Shaping a minibinder against a SnoaL-like domain

The target is a SnoaL-like domain-containing protein, and the binder is a miniprotein of 83 residues. All structures here are modeled, so every effect on binding is a prediction rather than a measurement.

Target sequence: MGISNETVRRIFSHLESGSGDAFFRHVADDVDWTVQGTHPLAGRYRSKQDFHAHTFARLNRVLPGGTQLHVESVLTDGDWAVVELRSHATAMNGMRFDNRYCWVMRFANEVIVEVRAYLDSALVQELIDENEG

Starting binder: GKSLKGLSREEQIDELAERAVDGVEEAAREEDEGFELSEDEREKLKEILKERFERVNLEKVEKRLKRNAKAWYEDLMSGKIKV

Here is the predicted structure of the unmutated complex.
Amino acid sequence: MGISNETVRRIFSHLESGSGDAFFRHVADDVDWTVQGTHPLAGRYRSKQDFHAHTFARLNRVLPGGTQLHVESVLTDGDWAVVELRSHATAMNGMRFDNRYCWVMRFANEVIVEVRAYLDSALVQELIDENEG
Amino acid sequence: GKSLKGLSREEQIDELAERAVDGVEEAAREEDEGFELSEDEREKLKEILKERFERVNLEKVEKRLKRNAKAWYEDLMSGKIKV
């Protein structure tokens, strides 16, 4: 039996409500999380702490009003899920960070253990270039 | 607008934050003709934006001011910016 669509939506509702801590309780400490692309946030992260520090925490420093995330779709197959997201945020310099994401994830017992994340790399590059001093 | 040439970085931040507040009022008036920030609200918004501009590329702020002012107006109305 695999991960259900309902369970994935429940887990991701934490991101939609701004409860990042609650969301990350569903991520394995040793998660294998690849952020695709060549932008500054790209890389393969082998722990939740490294992933969070290099991505969410770094972004939060240049997105002072926080990031509103919305789930656009959820597909499930066995232990795998694909979640499409969009963000809504405003950076320090006023640019919108309205990015779009596709996260391909593997679950074990309702815990995310592997992620391959696709996103608009050009927007991330622009955000970092214009707002990280 | 007024040239930023010759100004220190701090003077540029002050000028751009002032223009940004003006831009927020202009953006707001496109939806509510009577919209006006009080002097206290203007001062608080200006101080918030000056802090945000401390480490950003100021040339990009100037070039994109009108577009970005709409984003600040929307954040003000949604409560993401509190004055």

The target's site includes the stretch from Thr90 to Arg96, where a loop carrying Met92 and Asn93 lies between strand residues. It also takes in a loop at Pro64 and the chain's end, with helical Glu126, Glu130 and Asn131 followed by Gly133. The binder meets it with its second and third helices and the loop between them. Each step mutates the running best, initially the starting binder.

Arg52, in the binder's second helix, rests against the target's Pro64 and Met92. Is predicted binding up, down or flat after R52I? Far down, with no reliable bound arrangement. Isoleucine is hydrophobic, but its short, branched shape may not reach where arginine's long chain does.

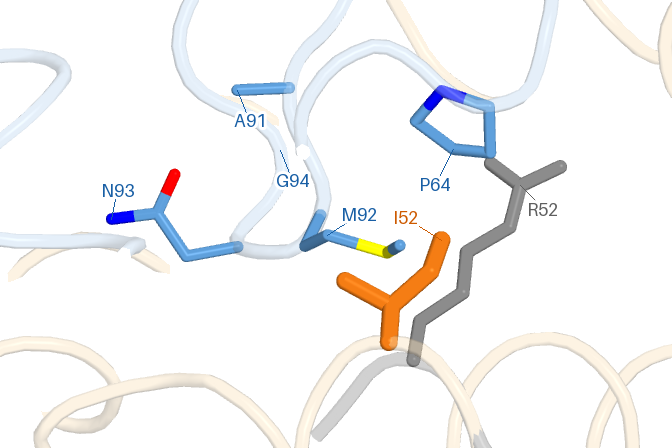
R52I overlaid on the earlier pose near Pro64 and Met92, with the old side chain gray, the new one orange and target residues blue. The close-ups each come from a single predicted structure, whose polar contacts are dashed; the text goes by what most predictions agree on, which may be fewer bonds.

Val56, in the binder's loop, nestles against the target's Met92, Asn93 and Asn131. Is V56S likely to strengthen binding? No, it probably weakens it greatly, and the complex becomes uncertain. Small, polar serine presumably cannot replace valine's nonpolar surface.

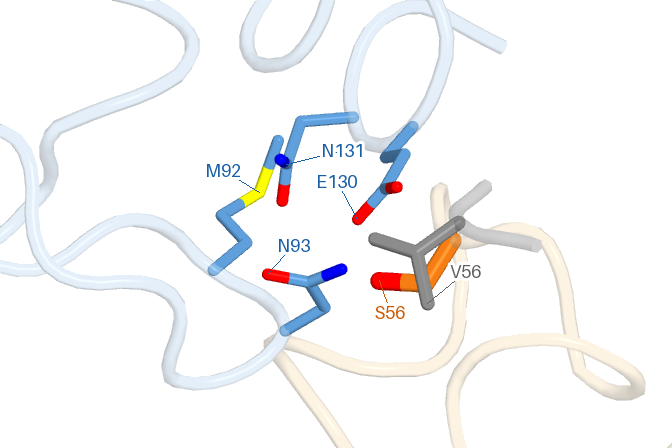
V56S beside the target's Met92, Asn93 and Asn131.

Does V56R, replacing that same valine against Met92, Asn93 and Asn131, strengthen the binder's modeled hold? No, predicted binding gets much weaker, without a dependable placement. A long, charged side chain probably fits poorly where compact valine sits.

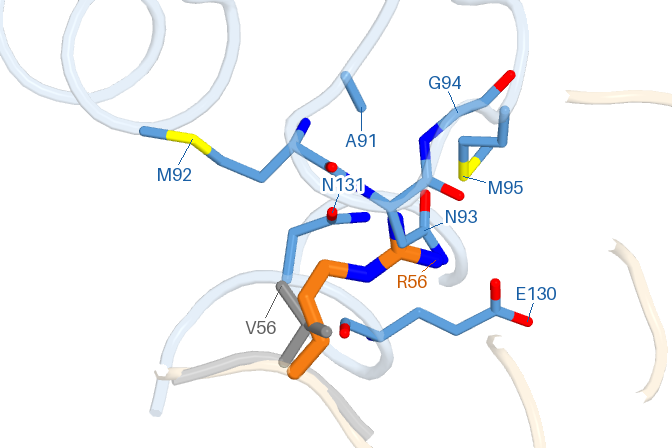
V56R overlaid on the earlier pose near Met92, Asn93 and Asn131.

Would you expect V56E, an acid at this valine's packing site, to help the binder engage? No, it should hinder engagement severely, and no convincing complex emerges. Since either charge fails, the likely trouble is the loss of a snug nonpolar fit.

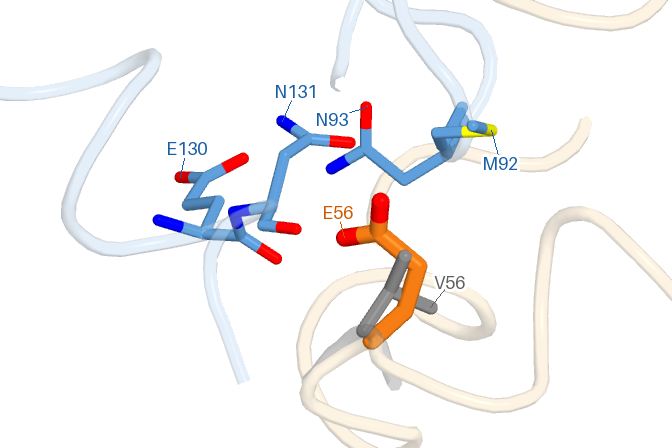
V56E overlaid on the earlier pose near Met92, Asn93 and Glu130.

Asn68, in the binder's third helix, hydrogen-bonds to the backbone of the target's Asn93 and touches Gly94. Does N68H sacrifice predicted binding strength? No, it is about preserved. Histidine keeps the hydrogen bond and lies against Asn93, Gly94 and Met95, so it seems an adequate substitute. The broader contact brings no clear gain, and Asn68 stays.

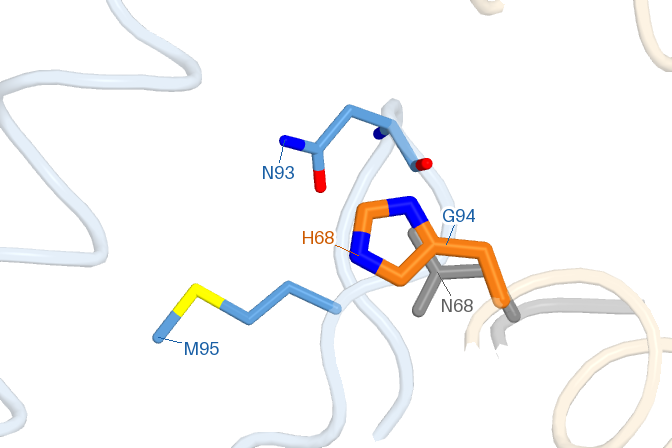
N68H beside the target's Asn93, Gly94 and Met95.

Back at the binder's Arg52, against Pro64 and Met92, is predicted binding up, down or flat after R52A? Sharply down, and the binder's position becomes doubtful. With isoleucine also failing, reach appears to matter here, though a role for the charge cannot be excluded.

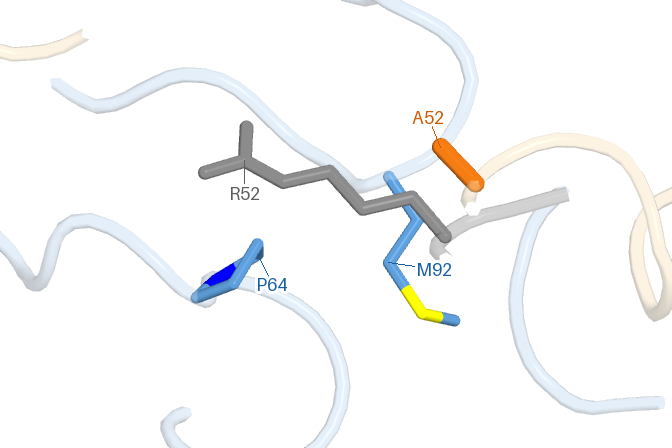
R52A beside the target's Pro64 and Met92.

Is N68K, replacing the binder's link to the Asn93 backbone, likely to strengthen binding? No, it probably weakens it a great deal, leaving no trustworthy complex. Asparagine and histidine both present a hydrogen-bond donor on a short side chain, whereas long, flexible lysine may overshoot.

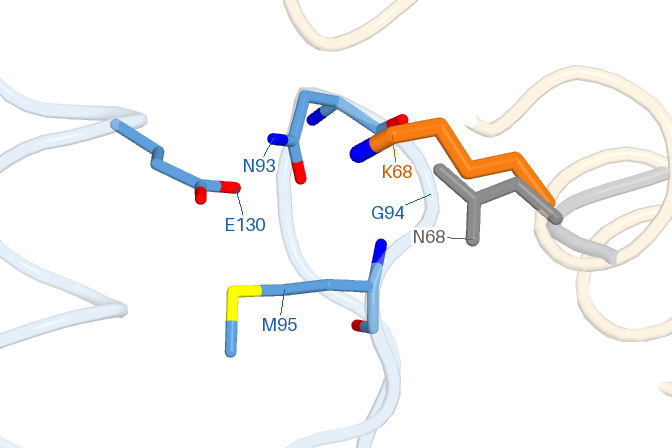
N68K overlaid on the earlier pose near Asn93, Gly94 and Met95.

Arg55, in the binder's loop, makes a backbone-to-backbone hydrogen bond with the target's Gly133. Does R55N strengthen the modeled hold? Yes, predicted binding improves, and R55N enters the running best. The same backbone bond remains, so the contacts do not explain the gain. Asparagine may simply suit the loop's shape.

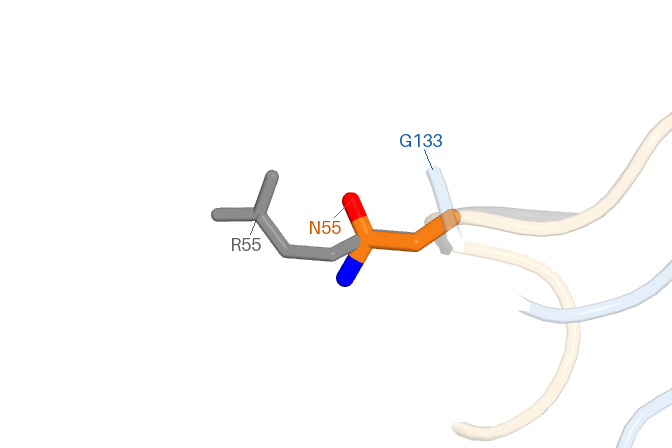
R55N beside the target's Gly133.

Asp75, in the binder's third helix, hydrogen-bonds to the target's Thr90 and forms a salt bridge with Arg96. Would you expect D75Q to help engagement? No, it should hinder it badly, and the model finds no secure placement. Glutamine is neutral and longer, so it gives up the charge pairing and may misplace the hydrogen bond.

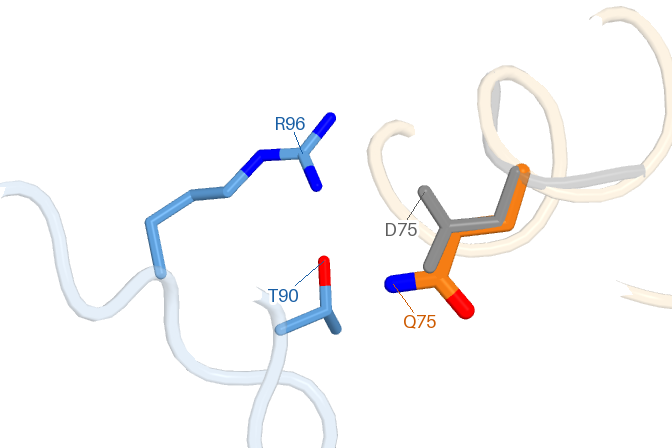
D75Q overlaid on the earlier pose near Thr90 and Arg96.

Ala71, in the same binder helix, leans on the target's Arg96. Does A71G sacrifice predicted strength? No, it stays about level. Glycine only grazes Thr90, Gly94 and Arg96. Elsewhere, the binder's Arg67 gains salt bridges to Glu126 and Glu130, and the target's Asn93 gains contact with Asn68 while losing Val61. These changes may cancel out, and the running best keeps Ala71.

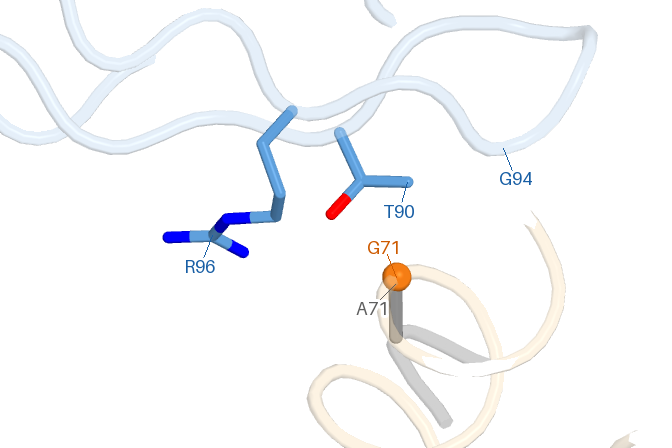
A71G beside the target's Thr90, Gly94 and Arg96.

Trp72, also in the binder's third helix, covers the target's Asn93 and Gly94. Is predicted binding up, down or flat after W72L? Up, and the mutation is carried forward. Leucine touches only Gly94, and the binder's Val61 leaves Asn93, but Arg67 now pairs with Glu126 and Asn68 reaches Met95. A smaller hydrophobic group may let the helix settle more favorably.

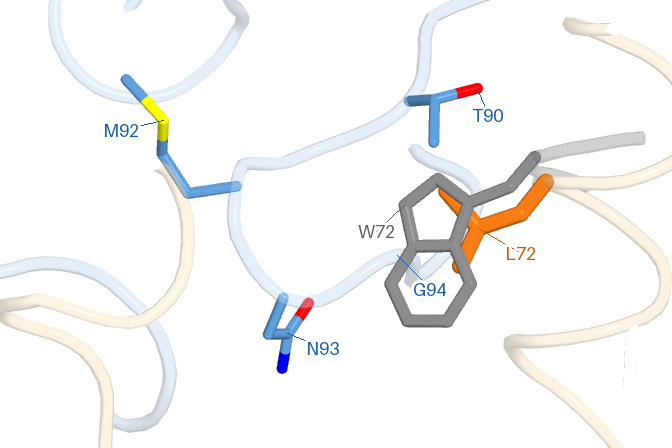
W72L beside the target's Asn93 and Gly94.

With Leu72 in place, the binder's Asp75 still bonds to Thr90 and Arg96. Is D75Q likely to strengthen binding in this setting? No, it probably weakens it drastically, again with no credible complex. The repeat supports the inference that a short, acidic side chain suits this spot.

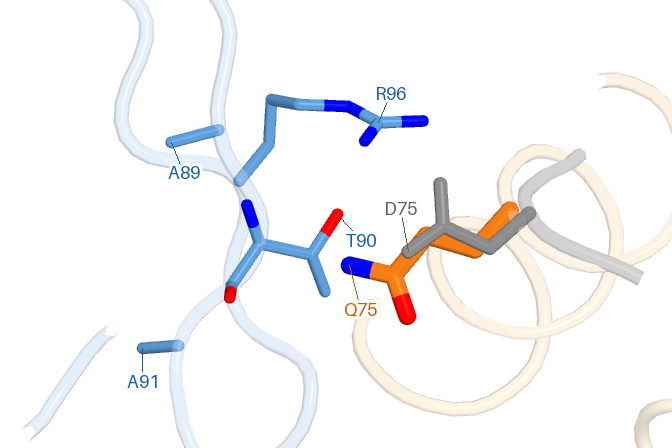
D75Q overlaid on the earlier pose near Thr90, Ala91 and Arg96.

Phe53, in the binder's second helix, presses on the target's Asn93. Does F53M strengthen the modeled hold? No, predicted binding gets far weaker, and the docking is unresolved. Flexible methionine lacks the flat, rigid ring, which may both cover Asn93 and brace the binder's own fold.

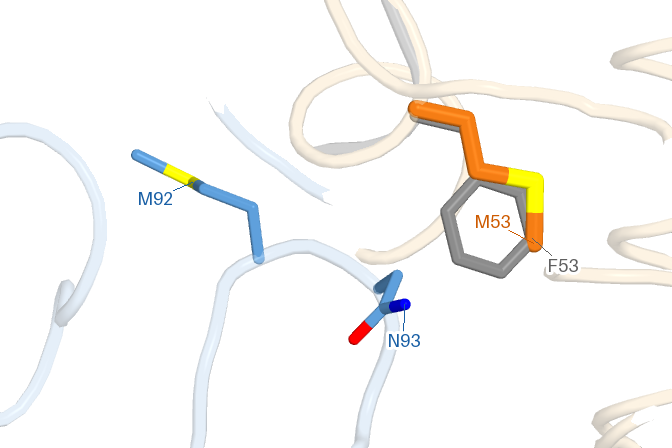
F53M overlaid on the earlier pose near Met92 and Asn93.

The binder's Val56 still sits against Met92, Asn93 and Asn131. Would you expect V56A to help engagement? No, it should hinder it greatly, with no settled binding mode. Alanine is nonpolar but smaller. Taken with serine, arginine and glutamate, it suggests that this position needs both valine's size and its hydrophobic character.

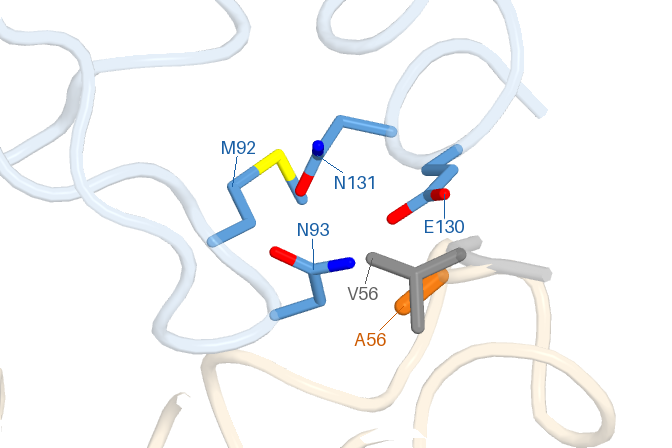
V56A beside the target's Met92, Asn93 and Asn131.

Lys60, in the binder's third helix, lies along the target's Glu130. Does K60E sacrifice predicted strength? Yes, heavily, and the complex is no longer reliably modeled. Although the lysine makes no salt bridge, reversing its charge puts an acid near Glu126 and Glu130, where repulsion is likely.

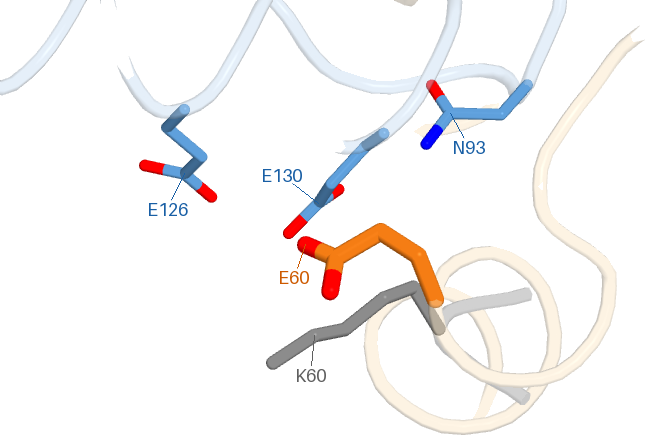
K60E overlaid on the earlier pose near Glu126 and Glu130.

The binder's Leu72 rests on the target's Gly94. Is predicted binding up, down or flat after L72S? Steeply down, without a believable bound structure. Glycine exposes a bare patch of backbone that leucine or tryptophan can cover, and serine is probably too small and polar to do so.

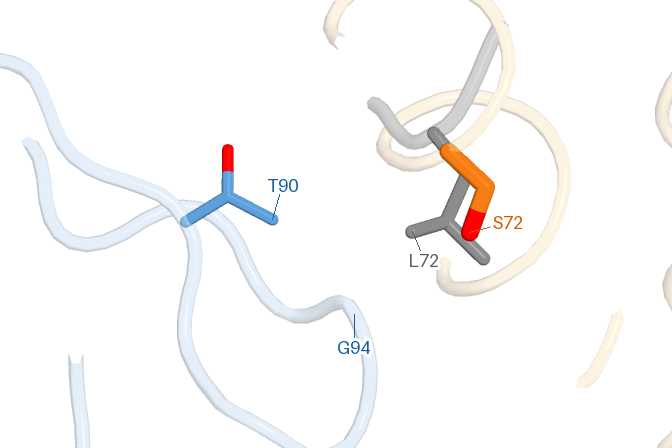
L72S overlaid on the earlier pose near Thr90 and Gly94.

Now next to Leu72, the binder's Ala71 touches the target's Arg96 and hydrogen-bonds to it through the backbone. Is A71G likely to strengthen binding here? Yes, likely, and it joins the running best. Glycine itself only brushes Thr90, Gly94 and Arg96, but the binder gains packing from Asn68 on Asn93, Glu74 on Arg96 and Asp75 on Thr90. Removing the methyl group may let these neighbors move closer. The same mutation was neutral beside Trp72, so its benefit seems to depend on leucine next door.

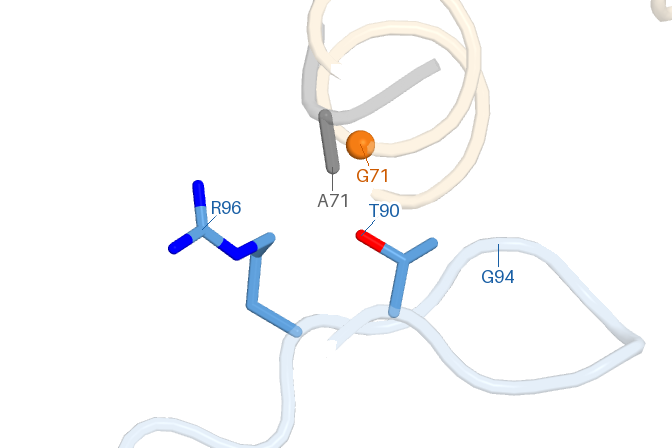
A71G beside the target's Thr90, Gly94 and Arg96.

The best design overall carries R55N, A71G and W72L. Its predicted binding is far better than the starting binder's, and its interface is modeled with confidence.

Final binder: GKSLKGLSREEQIDELAERAVDGVEEAAREEDEGFELSEDEREKLKEILKERFENVNLEKVEKRLKRNAKGLYEDLMSGKIKV

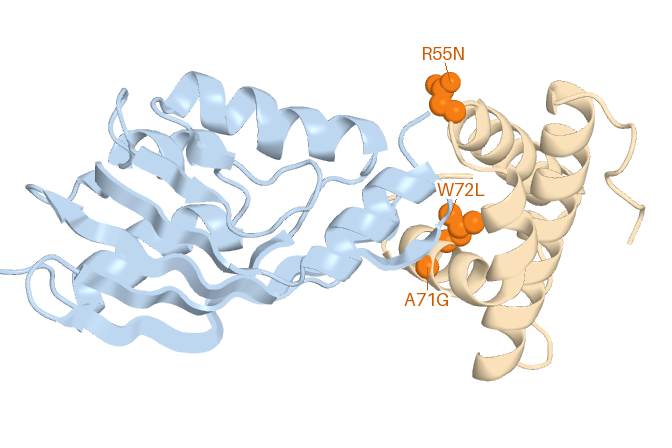
The whole final complex, with the target pale blue, the binder pale orange and side chains that differ from the start as orange spheres.

What does this target want from a binder? Around its Pro64, Met92 and Asn93, the predictions favor close packing from a long arginine at binder position 52, an aromatic ring at 53 and a compact, hydrophobic valine at 56. Asparagine is preferred to arginine at 55, where the backbone makes the bond to Gly133.

Facing the target's Glu126 and Glu130, the modeled interface is positively charged, with Lys60 alongside and Arg64 and Arg67 forming salt bridges, though neither arginine was mutated. The Asn93 backbone suits a short donor at 68, either asparagine or histidine, and Gly94 favors leucine at 72, with glycine at 71. Thr90 and Arg96 favor acidic partners: in the final model, Asp75 hydrogen-bonds to Thr90 and Glu74 supplies the salt bridge to Arg96.

The predictions argue against shortening position 52, swapping the ring at 53 for methionine, and shrinking or charging 56. They also disfavor an acid at 60, lysine at 68, serine at 72 and glutamine at 75.